Biochemist: Which surface does this nanobody cover on its target, a LexA repressor DNA-binding domain-containing protein? Here are the sequences.

Target: MAQSTVRPKNYTDEMVTTMHTQYTANPTRETVDELAEQFGKSVRSIIAKLSREGIYVAQPRVTKTGEPVVRKAELVSQLNEHFGEEFPTLIKASKVDLQNLLDAIS

Starting nanobody: QVKLEESGGGLVQAGRSLRLSCAASEHLSSFLFMGWFRQAPGKERESVAVITISGGRTSYADSVKGRFTISRDNAKKTLYLQMNSLKPEDTAVYYCAAVRNGSRLTWSWGQGTQVTVSS

Predicted complex (target, then binder):
């Protein structure tokens, strides 16, 4: 005997449609915050649902002061792109030295 | 320690040309980058032209593109900046600079040479 246990959906079909429409139009943290307020859900819940829907765009990491975390590989990639040449040994330099190089040539 | 010595600066009329030279104390193959920077009174030092020593790729500030050319002569251990169609705005102290190939990637600087462009 099949027993149907109806649980309230955490997200209704109408909510999911709204999430898709609004988030794909403007995939920012502000849109996540607006959806959370509109639906009465936590930001974590909104992000998890957007991820399950396959549309979430990860936000860049930031330092404690709000600055983006920049990886050495990205700095090396910017230098390679700037000159149109690959520099395989640059990854061995410190992040500070790589940033100072980019700053000097910009 | 790397030594870089600039020469060729001076007073020149607008529209004329100058060629700057920078003699290095060692073979240029020991460097990853070499370049010319300039600093006008009361302004920050700015990049003018940079060359990659291995690949010979060049980068120029927008304000000098088409007028300035960076080059080098490995046999003479010398970096050059050919400056054509000079403008009063090009007036500055010009510095030769280099980054040694290695794990510490910091610029070494020459003493600077004054370029003054009169209208």

Structural biologist: It covers a largely hydrophobic patch of helix and loop, including the target's F83, F87, L90 and L101, with acidic E85 and D97 alongside. Numbering runs sequentially along each chain, without an antibody scheme. Every structure and effect here is computed, and none is measured.

Biochemist: The starting nanobody is our parent sequence. Is a variant with F33->T, T52->V and W107->L worth pursuing?

Structural biologist: No, it is predicted to bind far worse, and has no reliable pose. In the parent, F33 of CDR1 lies against the target's F83, F87 and L101, while W107 of CDR3 covers target L101 and A104. Both shrink, and valine lacks the hydroxyl with which CDR2's T52 can hydrogen-bond to target E85. Any of these could matter.

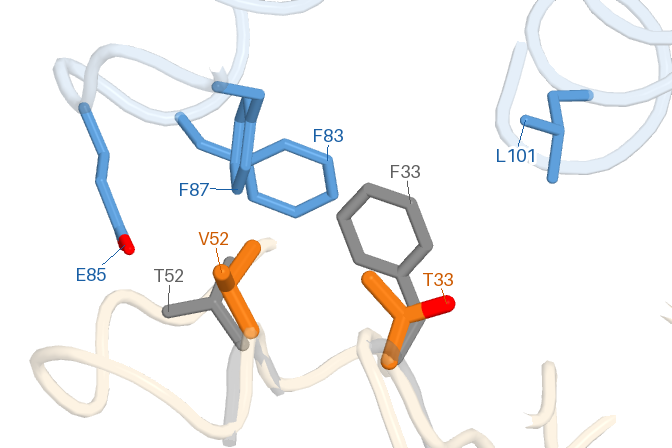
T52->V and F33->T overlaid on the parent's pose near target F83, E85, F87 and L101, with old side chains gray, new ones orange and target residues blue. Dashes in these pictures mark polar contacts in a single prediction; the text goes by what most predictions agree on, which may be fewer bonds.

Biochemist: Should S103->R with L105->M be avoided?

Structural biologist: Yes, predicted binding drops sharply, leaving no trustworthy placement. In CDR3, L105 nestles against target L90, A93 and L101, and its backbone hydrogen-bonds to D97. S103 only grazes target A93 and D97. Flexible methionine may fit less snugly, or arginine may crowd the loop.

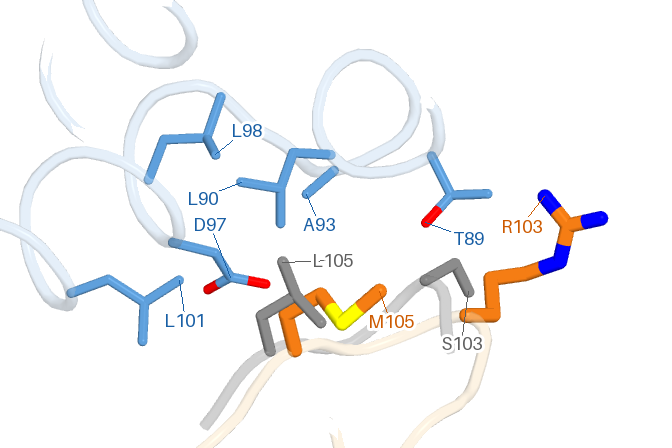
L105->M and S103->R on the parent's pose, near target L90, A93, D97 and L101.

Biochemist: Does R104->L with L105->T bind more tightly than the parent sequence?

Structural biologist: No, much less tightly in the prediction, and its position is uncertain. Leucine cannot keep the salt bridge from CDR3's R104 to target D97, and threonine offers the hydrophobic patch less surface than L105.

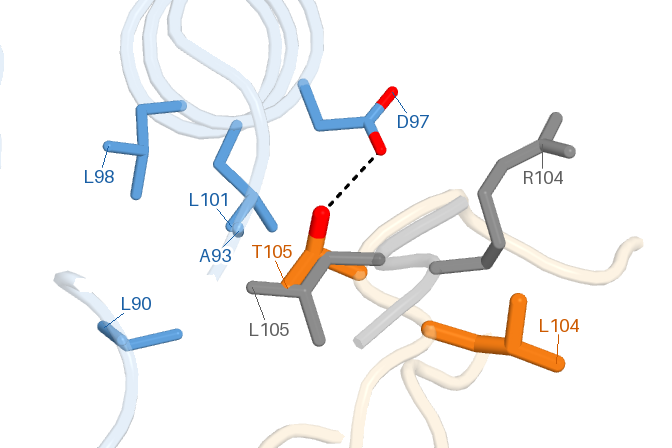
L105->T and R104->L beside target L90, A93, D97 and L101.

Biochemist: If R57->N and L105->I were the only differences, would binding stay the same?

Structural biologist: No, it is predicted to increase, and this becomes the parent sequence. In CDR2, R57 rests on target F83 and E85 and hydrogen-bonds to the G84 backbone; N57 trades that for a hydrogen bond to E85. I105 keeps target L90, A93 and the backbone bond to D97, but loses L101. Shorter asparagine or branched isoleucine may settle more readily, though the contacts show no obvious net gain.

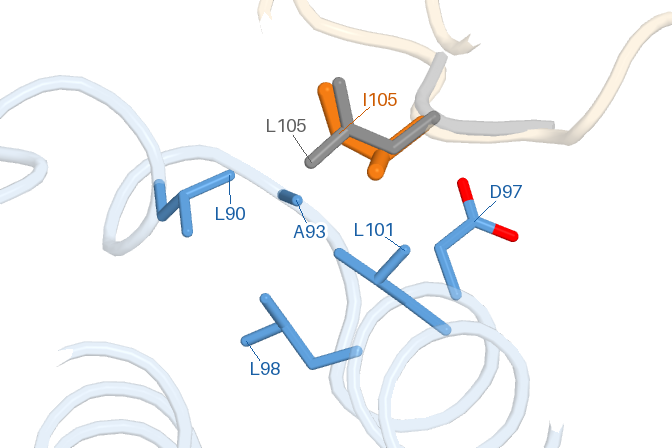
L105->I among target L90, A93, D97, L98 and L101.

Biochemist: How would you tag F33->G, N57->R and I105->L: better, worse or tie?

Structural biologist: Worse, by a wide predicted margin, with no dependable pose. Two edits restore starting residues, so this is the starting nanobody with only F33->G. That suggests the ring against target F83, F87 and L101 is important, though glycine could also loosen CDR1.

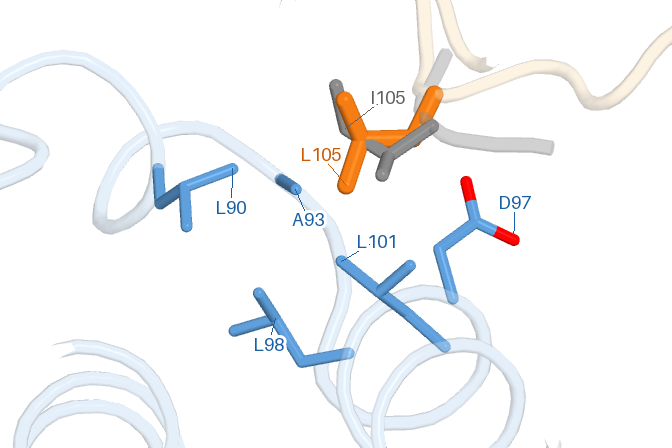
I105->L on the parent's pose, near target L90, A93 and L101.

Biochemist: Is T52->Q with R104->H and I105->M worth pursuing?

Structural biologist: No, modelled binding is far weaker and the docking unresolved. Histidine is shorter than arginine and mostly neutral, a poor salt-bridge partner for target D97. Glutamine may overfill T52's place by target F83, E85 and F87, and methionine lacks I105's branched shape.

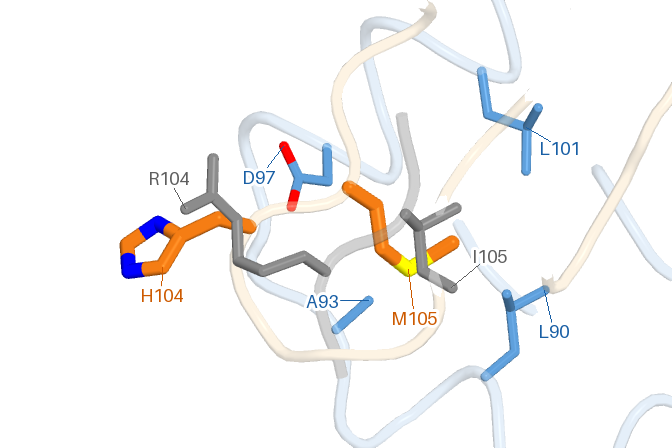
I105->M and R104->H near target L90, A93, D97 and L101.

Biochemist: Should we avoid L32->I, N57->R and I105->P together?

Structural biologist: Yes, expected binding falls steeply, and no convincing complex emerges. Proline has no backbone NH and may distort CDR3 where I105 hydrogen-bonds to target D97. CDR1's L32 only brushes target T89 and L90, and R57 is the starting residue, so proline is my suspect, though unproven.

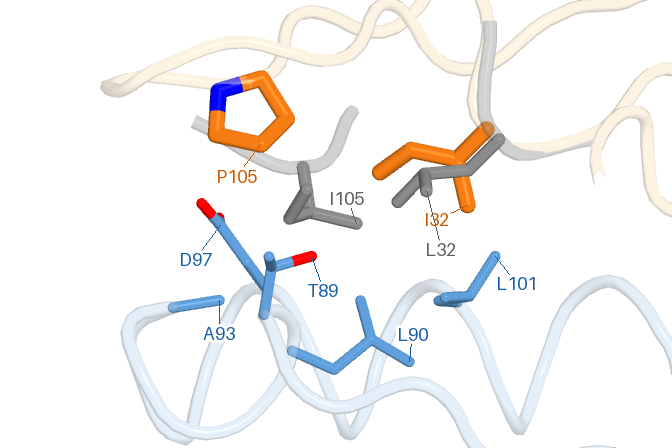
I105->P and L32->I on the parent's pose, near target T89, L90, A93 and D97.

Biochemist: Does the variant with F33->Y, T52->R and V99->T bind more tightly?

Structural biologist: No, far less tightly by prediction, without a settled pose. Tyrosine brings a hydroxyl toward the target's nonpolar F83, F87 and L101. Arginine could pair with target E85, but may be too bulky for T52's spot. CDR3's V99, only lightly touching target L101, also turns polar.

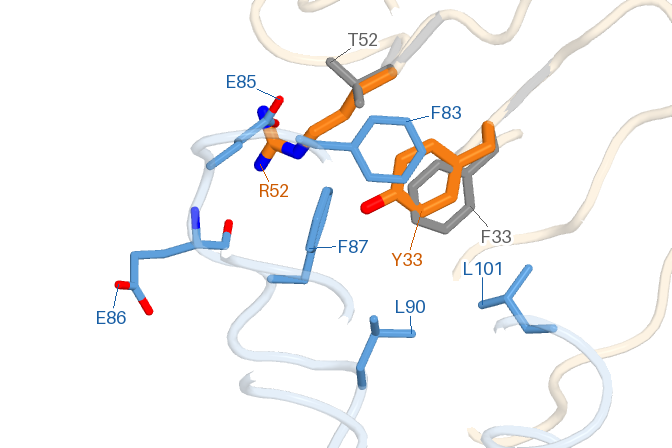
F33->Y and T52->R on the parent's pose, near target F83, E85, F87 and L101.

Biochemist: With just L32->W, F33->I and V50->D, would binding be unchanged?

Structural biologist: No, computed binding decreases greatly, and the arrangement is unclear. CDR2's V50 sits against target F83, where burying an aspartate would probably be costly. Meanwhile the binder loses its F33 ring, and marginal L32 becomes much bulkier.

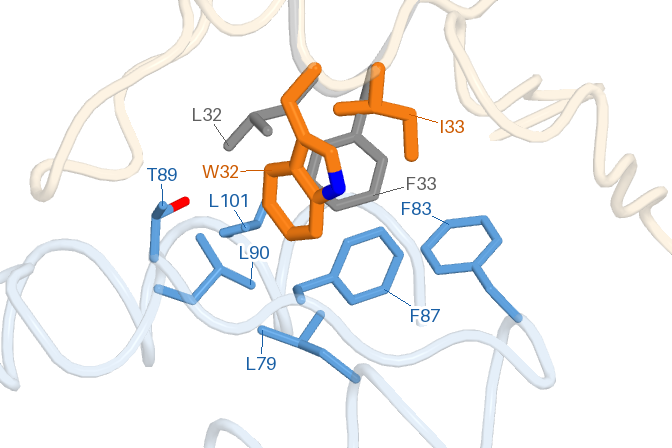
L32->W and F33->I on the parent's pose, near target F83, F87, L90 and L101.

Biochemist: Better, worse or tie for F33->R, N57->Q and I105->D?

Structural biologist: Much worse, the prediction says, with no credible pose. Charges replace F33 and I105, which both face hydrophobic target surface, and the aspartate might also repel target D97. Glutamine lengthens the side chain that bonds to target E85.

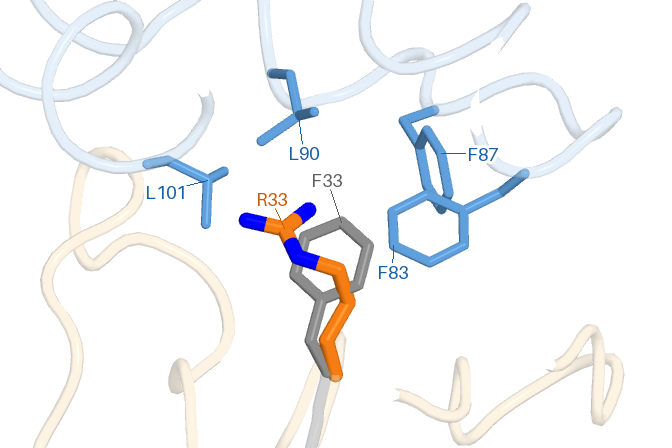
F33->R on the parent's pose, near target F83, F87, L90 and L101.

Biochemist: Is there a case for pursuing I105->L with W107->Y?

Structural biologist: No, predicted binding is far poorer, and the nanobody cannot be placed reliably. Leucine at binder position 105 is compatible with the starting pose, so suspicion falls on tyrosine, which may cover target L101 and A104 less well than tryptophan. Leucine is untested alone with N57, however.

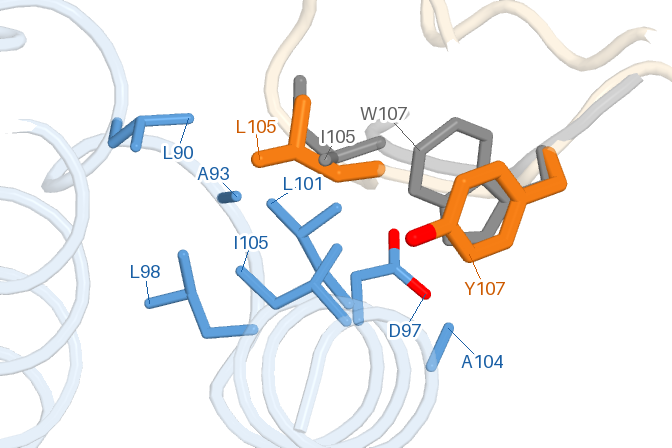
W107->Y and I105->L on the parent's pose, near target L90, L101 and A104.

Biochemist: Should F33->Y, T52->A and T106->D be avoided?

Structural biologist: Yes, modelled binding drops heavily and the pose is in doubt. Alanine cannot make T52's side-chain bond to target E85, and tyrosine again adds polarity at binder position 33. CDR3's T106 skims target D97, so aspartate there could be repelled.

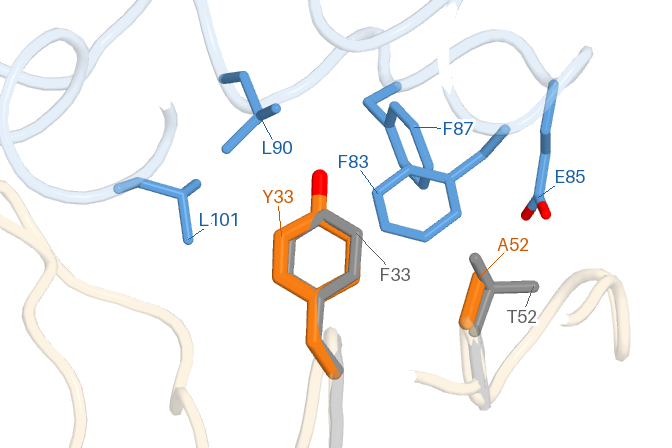
F33->Y and T52->A on the parent's pose, near target F83, E85, F87 and L101.

Biochemist: Do F33->L, S103->T and I105->F give tighter binding than the parent sequence?

Structural biologist: No, it is expected to be much weaker, with no firm placement. S103 is peripheral, and the other edits stay hydrophobic, so shape may matter. Leucine lacks F33's flat face for target F83 and F87, and phenylalanine may not fit I105's space by target L90 and A93.

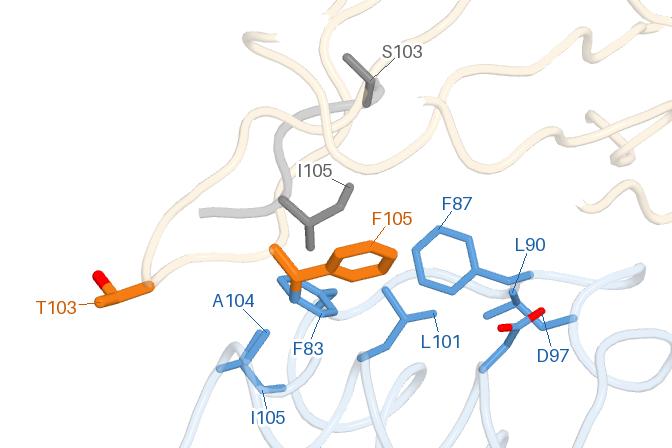
I105->F and S103->T, with target F87, L90, D97 and L101.

Biochemist: If only T52->R and S54->N differed, would binding hold steady?

Structural biologist: No, it is predicted to fall a long way, and no clear pose remains. CDR2's S54 scarcely meets target E85, whereas T52 bonds to it and fits against F83 and F87. Losing that compact fit is the likelier cause, even though arginine complements the charge.

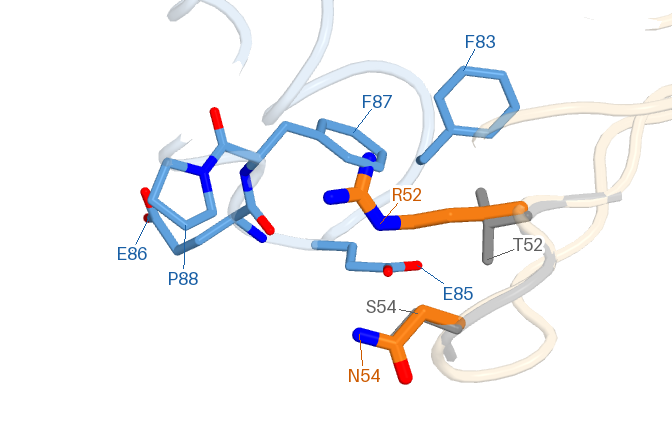
T52->R and S54->N on the parent's pose, near target F83, E85 and F87.

Biochemist: Which tag goes on S54->E with S103->D: better, worse or tie?

Structural biologist: Better, as predicted binding goes, and it becomes the parent sequence. Before and after, binder position 54 only grazes target E85, and position 103 target A93 and D97. The contacts don't explain the gain, especially as both edits put acids near acids.

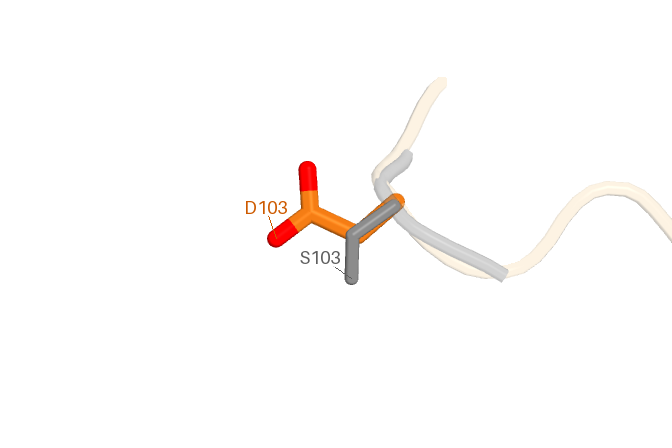
S103->D, with no target residue close enough to be drawn.

Biochemist: Is the variant with F33->V, N101->L and I105->P worth pursuing?

Structural biologist: No, computed binding is far worse, with no pose to trust. Valine removes F33's aromatic packing, and proline again threatens the backbone near target D97. These could mask any effect of replacing CDR3's N101, which just skirts target T89.

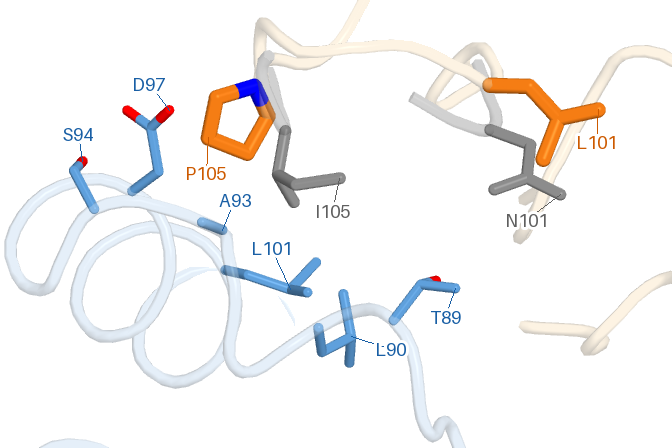
I105->P and N101->L on the parent's pose, near target T89, L90, A93 and D97.

Biochemist: Should L32->I, R100->S and N101->M be avoided?

Structural biologist: No, they boost predicted binding and are carried forward. Where L32 only brushes target L90, I32 packs against F87 and L90. M101 extends across target T89, K92 and A93, which asparagine largely misses. Binder position 100, in CDR3, makes no lasting contact either way. Elsewhere, the binder's F33 gains target L90, V50 gains target I105, and N57 gains target F83, while the binder's I105 loses its backbone bond to D97. Broader nonpolar packing plausibly outweighs that loss, but no single edit can take the credit.

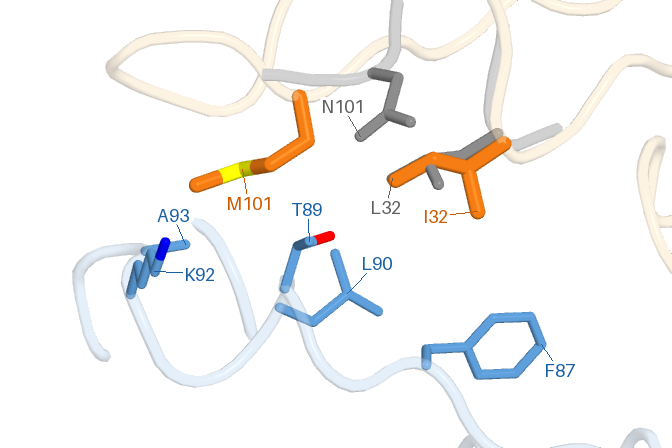
N101->M and L32->I against target F87, T89, L90, K92 and A93.

Biochemist: Which design comes out best overall?

Structural biologist: That one, carrying L32->I, S54->E, R57->N, R100->S, N101->M, S103->D and L105->I. It is predicted to bind far better than the start, with moderate confidence in the interface.

Final nanobody: QVKLEESGGGLVQAGRSLRLSCAASEHLSSFIFMGWFRQAPGKERESVAVITIEGGNTSYADSVKGRFTISRDNAKKTLYLQMNSLKPEDTAVYYCAAVSMGDRITWSWGQGTQVTVSS

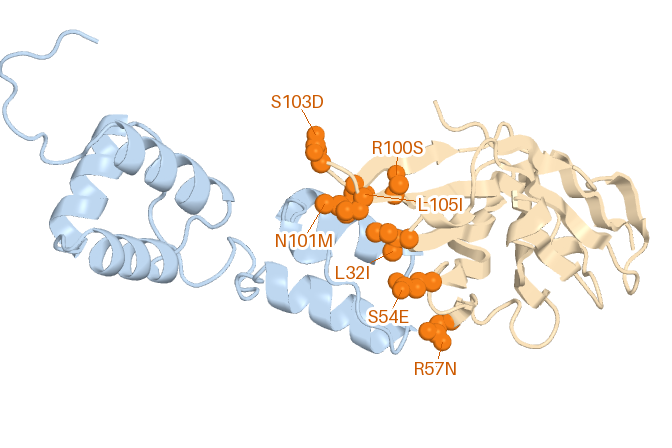
The whole final complex, with the target pale blue, the binder pale orange and side chains that differ from the start as orange spheres.

Biochemist: What does this target want from a binder?

Structural biologist: The predictions favor a closely fitted hydrophobic center: the binder's F33 ring on target F83, F87, L90 and L101, branched I105 by target L90, A93, L98 and L101, and broad W107 over target L101 and A104. The binder's I32, V50 and M101 extend that nonpolar cover.

Around it, they favor compact T52 and N57 hydrogen-bonding to target E85, S59 bonding to target H82, and positive R104 pairing with target D97. Acids are accommodated at peripheral binder positions 54 and 103, although E54 lies close to target E85.

They disfavor replacing the binder's F33, T52, R104 or W107, putting charge against the hydrophobic patch, and using proline at binder position 105. Since edits come in groups, most of those single-position lessons remain inferences.